Engineer: The target is 50S ribosomal protein L19 from unclassified Elusimicrobiota.

Target sequence: MHIDIEKLSLEELLELNRRVVRRIDYLHSLKTRVHLDRFEPGDSVSFQSDGHAVRGLVVRVNSKTLSIRTKDAHWNIHPRFVTKLPETGGKAPPVLEELGTKSNKPKQDK

Starting binder: SLSKKVQIALALQNMAMRLEAYGAPEAMEAFERMVKRGELSDENFLRLAEELWRLYEKIAGRMEEYDVEMFEINYRFVKELLRQ

Structure prediction before any mutation:
Amino acid sequence: MHIDIEKLSLEELLELNRRVVRRIDYLHSLKTRVHLDRFEPGDSVSFQSDGHAVRGLVVRVNSKTLSIRTKDAHWNIHPRFVTKLPETGGKAPPVLEELGTKSNKPKQDK
Amino acid sequence: SLSKKVQIALALQNMAMRLEAYGAPEAMEAFERMVKRGELSDENFLRLAEELWRLYEKIAGRMEEYDVEMFEINYRFVKELLRQ
């Protein structure tokens, strides 16, 4: 296969390189991707910082890290160091069982 | 062969993309701004390389070893080409 990079403009080279680098990164980071797949924006999480647990909310899943907003700061942490927290005391899914969205028992009543 | 300017721009793009992958989108934003404005002088290249290095220093301890090695290889490459 022959690609004549000598004939490409700077803009074409930057686009080609972006695609090549993203593909190489994808192939190299497959193991990290398995860890990232456990998370999605909106998840409550914790991680260790300076010997104590810090809690926060995942706001973005990057190619190599999770972006996490805590009370005081924004963090970018590798997913292997991040623990997903239960949303309502360990039950999943933590639905609104106490709210009356069910306005009425099934039955219960109705 | 590719010109010095093109080689430096590609290396800077590689550096910025690695930082973006670790949650620093401002790295790619700075690179794209430099290119869009046509700021492709040695002085502007050096300024960006050092800005990217400062961002890198903040997160290097959390980066995978492969990415650390590739980032630093590109940084040294840029600095060597600018020294000539």

Analyst: However plausible they seem, all structures and binding effects here are computed, not measured.

Engineer: Would the binder mature in affinity with alanine in place of Gln13, tyrosine in place of Met17 and aspartate in place of Glu64?

Analyst: No, predicted affinity erodes sharply. Originally, Gln13 hydrogen-bonds to the target's Leu14 backbone and Asn17, Met17 rests against its Arg18, Val21 and Arg22, and Glu64 pairs with its Lys64. Alanine cannot make those hydrogen bonds, but the variant has no reliable pose, so the cause is uncertain.

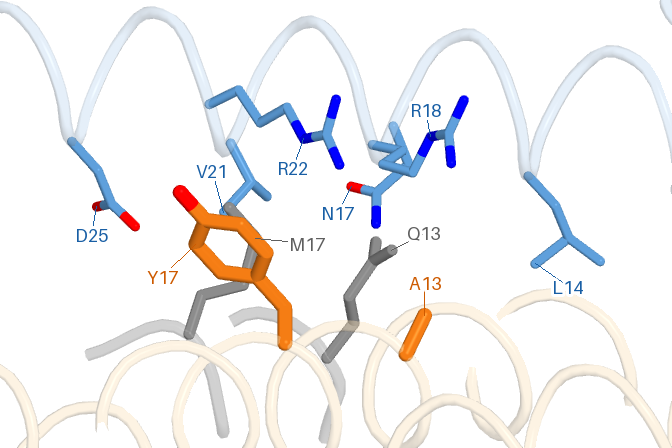
Tyrosine replacing Met17 and alanine replacing Gln13 near target Leu14, Asn17 and Val21, with old side chains gray, new ones orange and target residues blue. In every panel, a dashed line is a polar contact in that particular model; the text goes by what most predictions agree on, which may be fewer bonds.

Engineer: True or false: leucine in place of Gln13, serine in place of Tyr22 and histidine in place of Glu64 strengthen binding.

Analyst: False; predicted binding gets far weaker, again without a trustworthy pose. Leucine lacks glutamine's amide, and serine lacks the ring lying against target Lys64 and Thr65. Both steps remove Gln13, but both also alter Glu64.

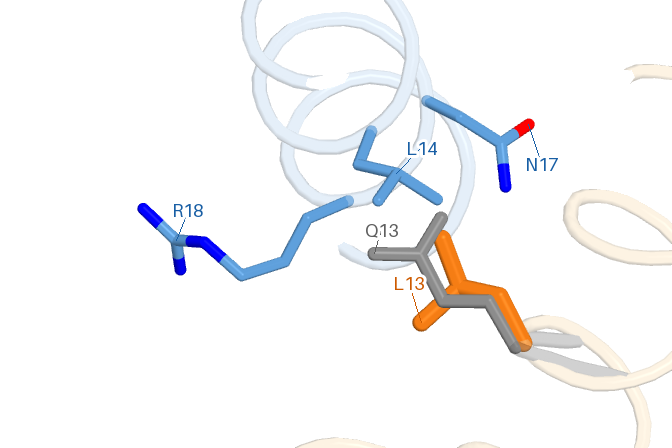
Leucine replacing Gln13, overlaid on the earlier pose, near target Leu14 and Asn17.

Engineer: Are phenylalanine in place of Leu10, serine in place of Ala21 and arginine in place of Pro25 likely to help?

Analyst: No, probably neutral. Phe10 covers the same target residues as leucine: Leu13, Leu14 and Asn17. Ser21 adds a backbone bond to target Ser63, while Arg25 brings its positive charge near target Arg60, so gains and costs may cancel. The starting design remains the baseline.

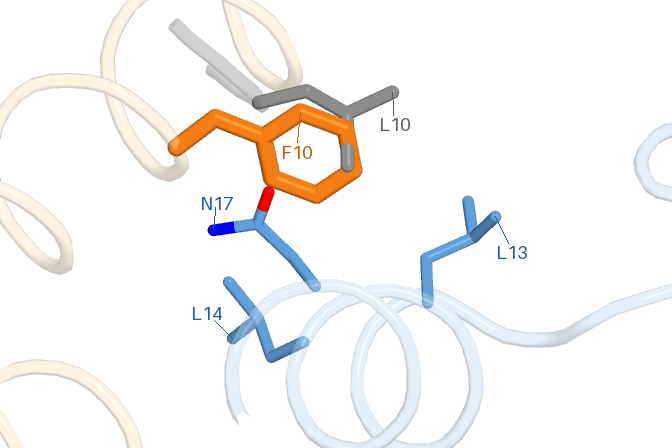
Phenylalanine replacing Leu10 beside target Leu13, Leu14 and Asn17.

Engineer: Would glutamate in place of Pro25, phenylalanine in place of Arg62 and serine in place of Glu64 mature affinity?

Analyst: Yes, predicted affinity improves, and all three enter the baseline. The pose shifts. Arg62 had bonded to the target's Asn76 backbone; Phe62 instead nestles against its hydrophobic Phe47, Trp75 and Ile77 and makes a backbone bond with its His78. Ser64 gives up glutamate's links to target Thr32, His78 and Lys64 and simply rests on His78. Glu25 grazes target Lys107. The ring suits that patch, but the credit is shared.

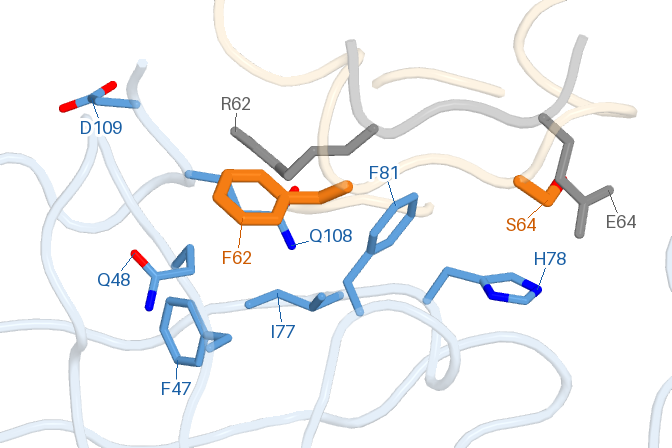
Phenylalanine replacing Arg62 and serine replacing Glu64 near target Phe47, Ile77 and His78.

Engineer: True or false: tryptophan in place of Glu20, tyrosine in place of Glu57 and asparagine in place of Lys58 strengthen binding.

Analyst: False; predicted binding is essentially unchanged, so the baseline holds. Trp20 only brushes target Arg22, Tyr57 finds no partner, and Asn58 loses a faint touch on the target's tail. Large rings seem to add little at the margins.

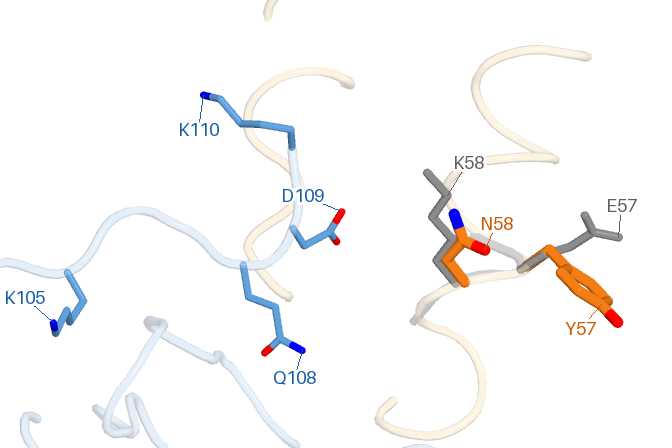
Asparagine replacing Lys58 and tyrosine replacing Glu57 near target Gln108, Asp109 and Lys110.

Engineer: Are serine in place of Ala9, alanine in place of Ile59 and arginine in place of Phe62 likely to strengthen binding?

Analyst: No, probably neutral. Ser9 stays peripheral, and Ala59 loses target Gln108. In a shifted pose, Arg62 lets go of target Phe47 and Trp75 but keeps Ile77 and the His78 backbone bond. That suggests the ring alone does not explain the earlier gain.

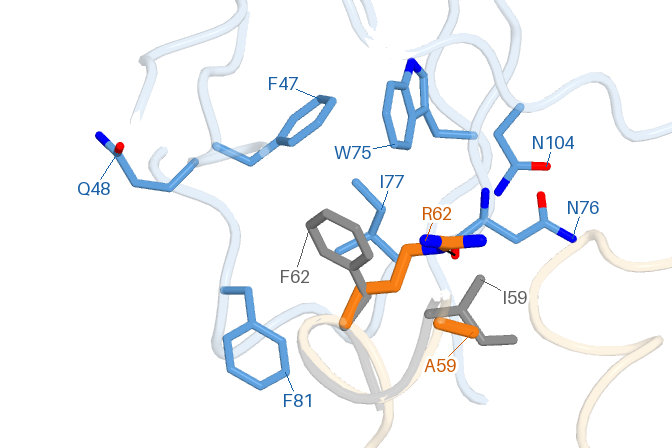
Arginine replacing Phe62 and alanine replacing Ile59 near target Phe47, Trp75 and Ile77.

Engineer: Would lysine in place of Glu25, glycine in place of Asn44 and histidine in place of Phe62 mature affinity?

Analyst: No, modelled affinity stays flat. His62 keeps phenylalanine's contacts and adds a hydrogen bond to the target's Gln48 backbone, so a polar ring apparently fits too. Lys25 and Gly44 make no lasting contact.

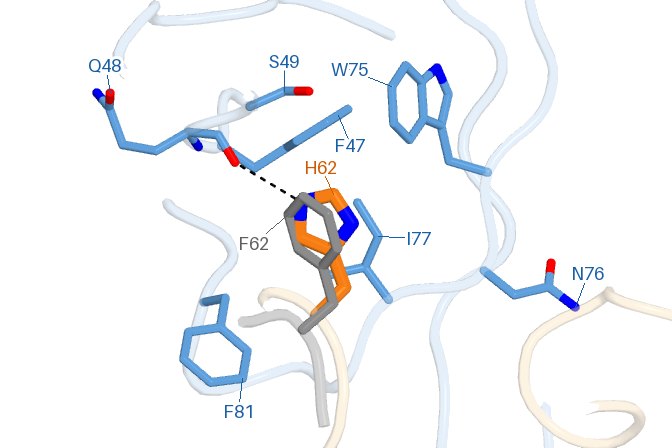
Histidine replacing Phe62 near target Phe47, Gln48, Trp75 and Ile77.

Engineer: True or false: asparagine in place of Ser1, methionine in place of Ala9, glutamate in place of Tyr22 and proline in place of Gly61 strengthen binding.

Analyst: False; predicted binding gets weaker. Asn1 keeps the backbone bond to target Glu6, and Met9 gains target Leu10, but Glu22 only skims target Thr65, where tyrosine sat firmly. Binder Leu10 and Val35 also lose target Leu13 and Leu14, respectively. Lost packing may be responsible, or proline may strain its helix.

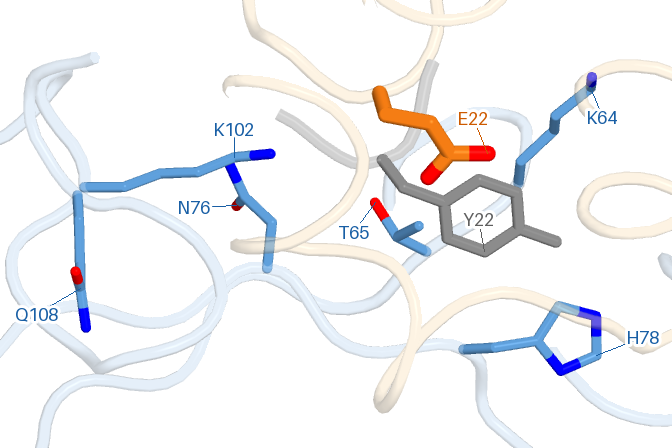
Glutamate replacing Tyr22 near target Lys64, Thr65 and Asn76.

Engineer: Are lysine in place of Phe31, glutamate in place of Gly61 and tyrosine in place of Phe62 likely to help?

Analyst: No, probably neutral, so the baseline stands. Tyr62 keeps the hydrophobic patch and hydrogen-bonds to target Ser49. Glu61 bonds to the target's Asp50 backbone but faces its like charge. Lys31 abandons target Leu14, and binder Gln13 loses its bond to target Asn17. These may offset one another.

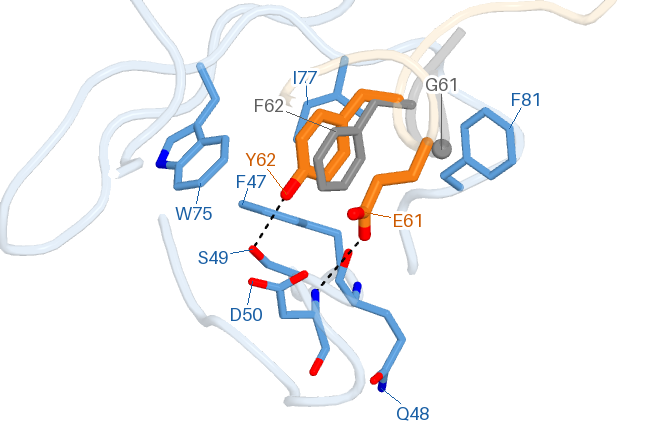
Tyrosine replacing Phe62 and glutamate replacing Gly61 near target Ser49, Asp50 and Trp75.

Engineer: Would serine in place of Arg33, glycine in place of Ala60 and arginine in place of Phe77 mature affinity?

Analyst: Yes, computed affinity improves, making this the baseline. None of these positions holds the target before or after, and binder Asn14 even loses its bond to target Asn17. The contacts do not explain the gain.

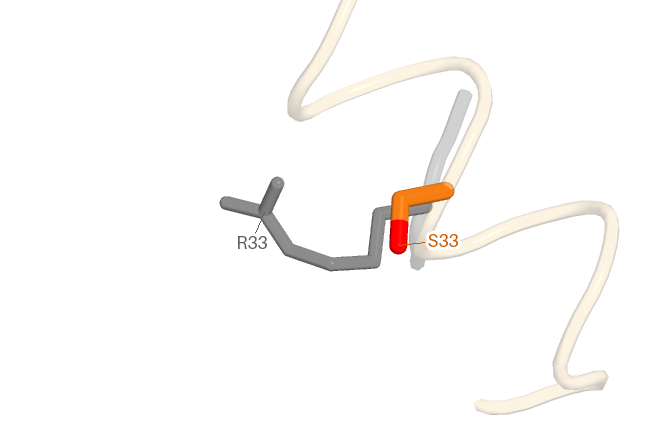
Serine replacing Arg33, with no target residue close enough to draw.

Engineer: True or false: isoleucine in place of Ser1, glutamine in place of Ile59 and arginine in place of Tyr66 strengthen binding.

Analyst: False; modelled binding weakens. Ile1 retains the backbone bond to target Glu6. Gln59 gains a bond to target Asn76 while binder Ala21 loses its own. Arg66 still leans on target His28, though a flexible, charged chain may suit that ring less well than tyrosine does.

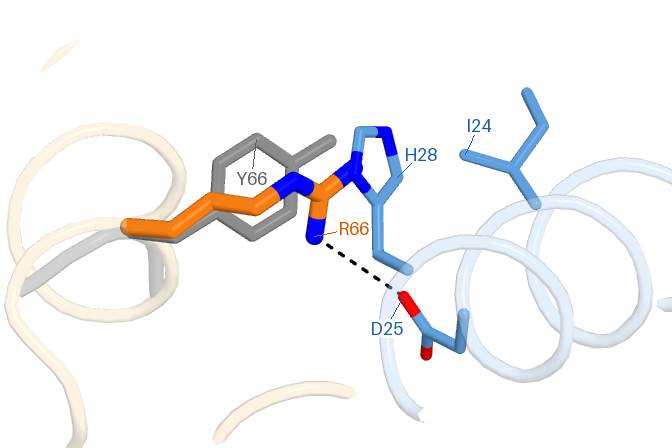
Arginine replacing Tyr66 near target Asp25 and His28, with the old binder overlaid on the new pose.

Engineer: Are aspartate in place of Met17, valine in place of Ala21, tyrosine in place of Phe62 and tyrosine in place of Ser64 likely to strengthen binding?

Analyst: No, they probably weaken it. Asp17 forms salt bridges with target Arg18 and Arg22 but loses Val21. The pose shifts: Val21 of the binder meets target Lys64 instead of Asn76, and Tyr62 leaves the hydrophobic patch, though Tyr64 still touches target His78. Tyr62 fitted earlier, so the accompanying substitutions may be displacing it.

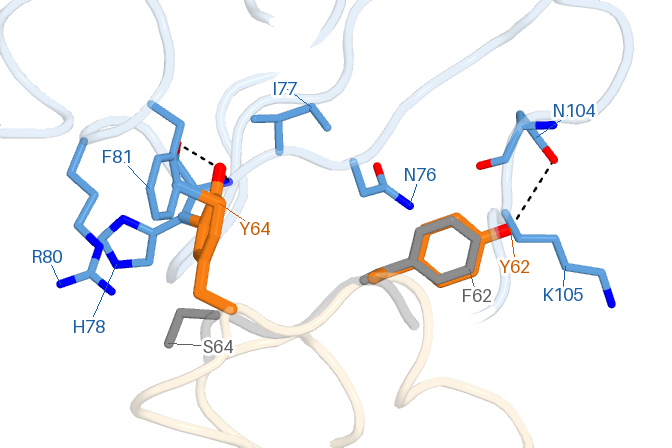
Tyrosines replacing Phe62 and Ser64 near target Asn76 and His78, with the old binder overlaid on the new pose.

Engineer: Would tyrosine in place of Glu26, valine in place of Phe62 and tyrosine in place of Glu65 mature affinity?

Analyst: No, predicted affinity falls steeply. Val62 loses all of phenylalanine's contacts, Tyr65 forfeits a salt bridge with target Arg80, and Tyr26 touches nothing. The pose moves, and binder Ser64 leaves target His78. Valine may be too short to reach a patch that rings and arginine can.

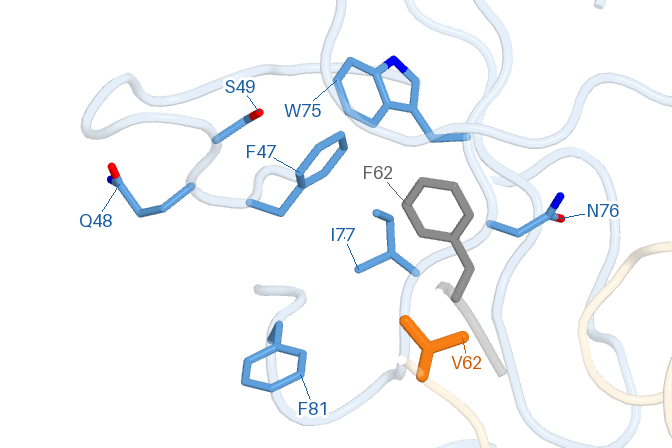
Valine replacing Phe62 near target Phe47, Trp75 and Ile77.

Engineer: True or false: glutamine in place of Asn14, lysine in place of Arg18, arginine in place of Ala21 and leucine in place of Ile59 strengthen binding.

Analyst: False; predicted binding gets weaker. Gln14 settles on target Val21, Lys18 preserves the salt bridge to target Asp25, and Leu59 makes no contact. Arg21 also pairs with Asp25 but loses the bond to target Asn76. As the pose shifts, binder Tyr22 leaves target Thr65, and Phe62 leaves target Phe47 and Ser49. The added charge pair seems poor compensation.

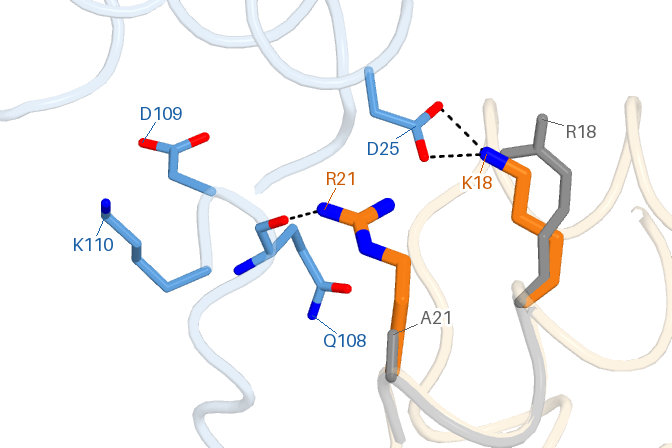
Arginine replacing Ala21 and lysine replacing Arg18 near target Asp25, with the old binder overlaid on the new pose.

Engineer: Are alanine in place of Val6, phenylalanine in place of Leu52, glutamine in place of Met70 and lysine in place of Arg83 likely to help?

Analyst: Yes, likely, and all four join the baseline. Ala6, like valine, just grazes target Leu10 and Leu13, and the others make no steady contact. Binder Ile59 newly meets target Pro106, so the benefit may be indirect, perhaps through the way the binder's helices sit together.

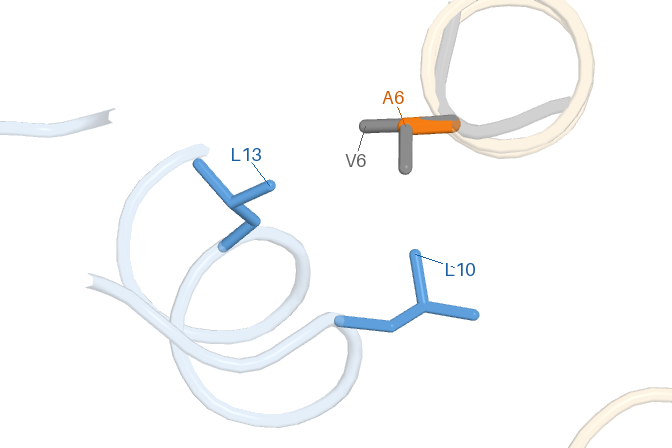
Alanine replacing Val6 near target Leu10 and Leu13.

Engineer: Would arginine in place of Ser33, glutamate in place of Ser64 and arginine in place of Lys83 mature affinity?

Analyst: No, these reversions erode predicted affinity severely. Glu64 trades target His78 for bonds to its Ser29, Thr32 and Lys64. The pose shifts, separating binder Ala21 from target Asn76 and Ile59 from target Pro106. Glutamate may pull the binder toward a poorer arrangement, though the arginines could matter without touching the target.

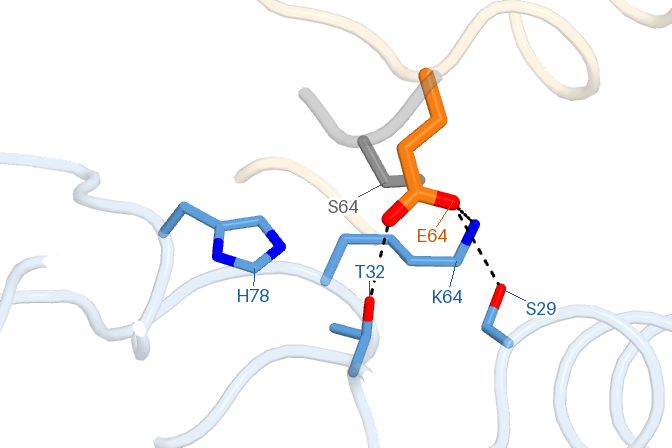
Glutamate replacing Ser64 near target Ser29, Thr32, Lys64 and His78.

Engineer: True or false: tyrosine in place of Arg18, isoleucine in place of Tyr22 and alanine in place of Met63 strengthen binding.

Analyst: False; predicted binding gets much weaker. Tyr18 lies against target Lys64 but cannot form arginine's salt bridge to target Asp25. Ile22 keeps target Thr65 but loses His78, and Ala63 loses a light touch on His78 and Phe81. The pose shifts too, so several losses may combine.

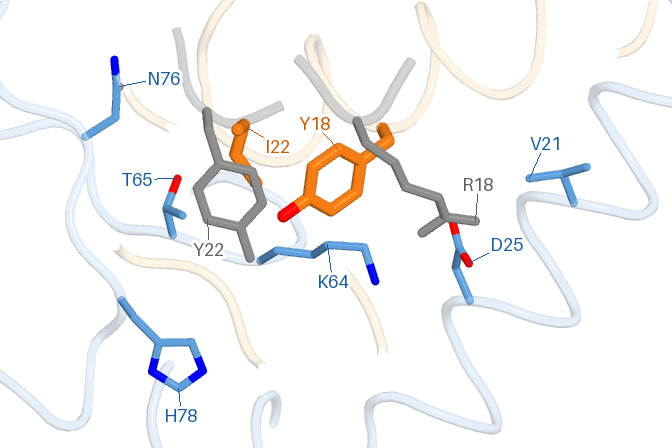
Isoleucine replacing Tyr22 and tyrosine replacing Arg18 near target Asp25, Thr65 and His78.

Engineer: Which design is best overall?

Analyst: The baseline with Ala6, Glu25, Ser33, Phe52, Gly60, Phe62, Ser64, Gln70, Arg77 and Lys83. It is predicted to bind far better than the start, with a confidently modelled interface.

Its sequence: SLSKKAQIALALQNMAMRLEAYGAEEAMEAFESMVKRGELSDENFLRLAEEFWRLYEKIGGFMSEYDVEQFEINYRRVKELLKQ

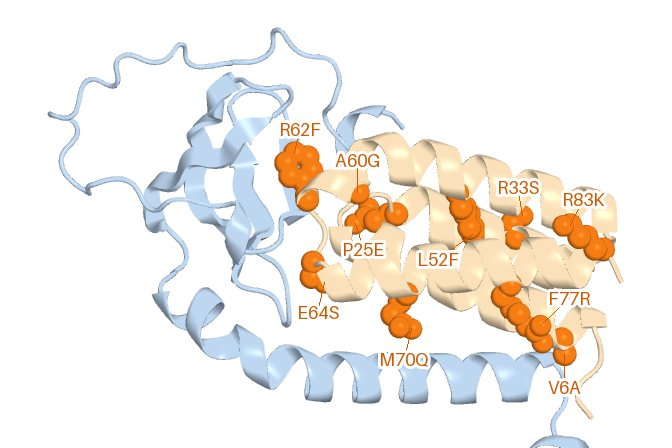
The final complex, with the target pale blue, the binder pale orange and side chains differing from the start as orange spheres.

Engineer: What does this target want from a binder?

Analyst: Substitutions came in groups, so individual preferences are inferences. Along the target's helix, the predictions favor hydrophobic side chains at binder positions 10 and 17, glutamine at 13 for hydrogen bonds to Leu14 and Asn17, a positive charge at 18 facing Asp25, and tyrosine at 66 against His28.

Around the target's strands and loops, they favor a small residue at binder position 21, tyrosine at 22 on Thr65 and His78, and serine at 64 beside His78. Position 62 suits a ring against the target's Phe47, Trp75 and Ile77, although arginine is tolerated.

They disfavor valine at 62, glutamate or tyrosine at 64, bulk at 21, and giving up Gln13 or Tyr22. Extra salt bridges are best avoided when they come at the cost of that packing.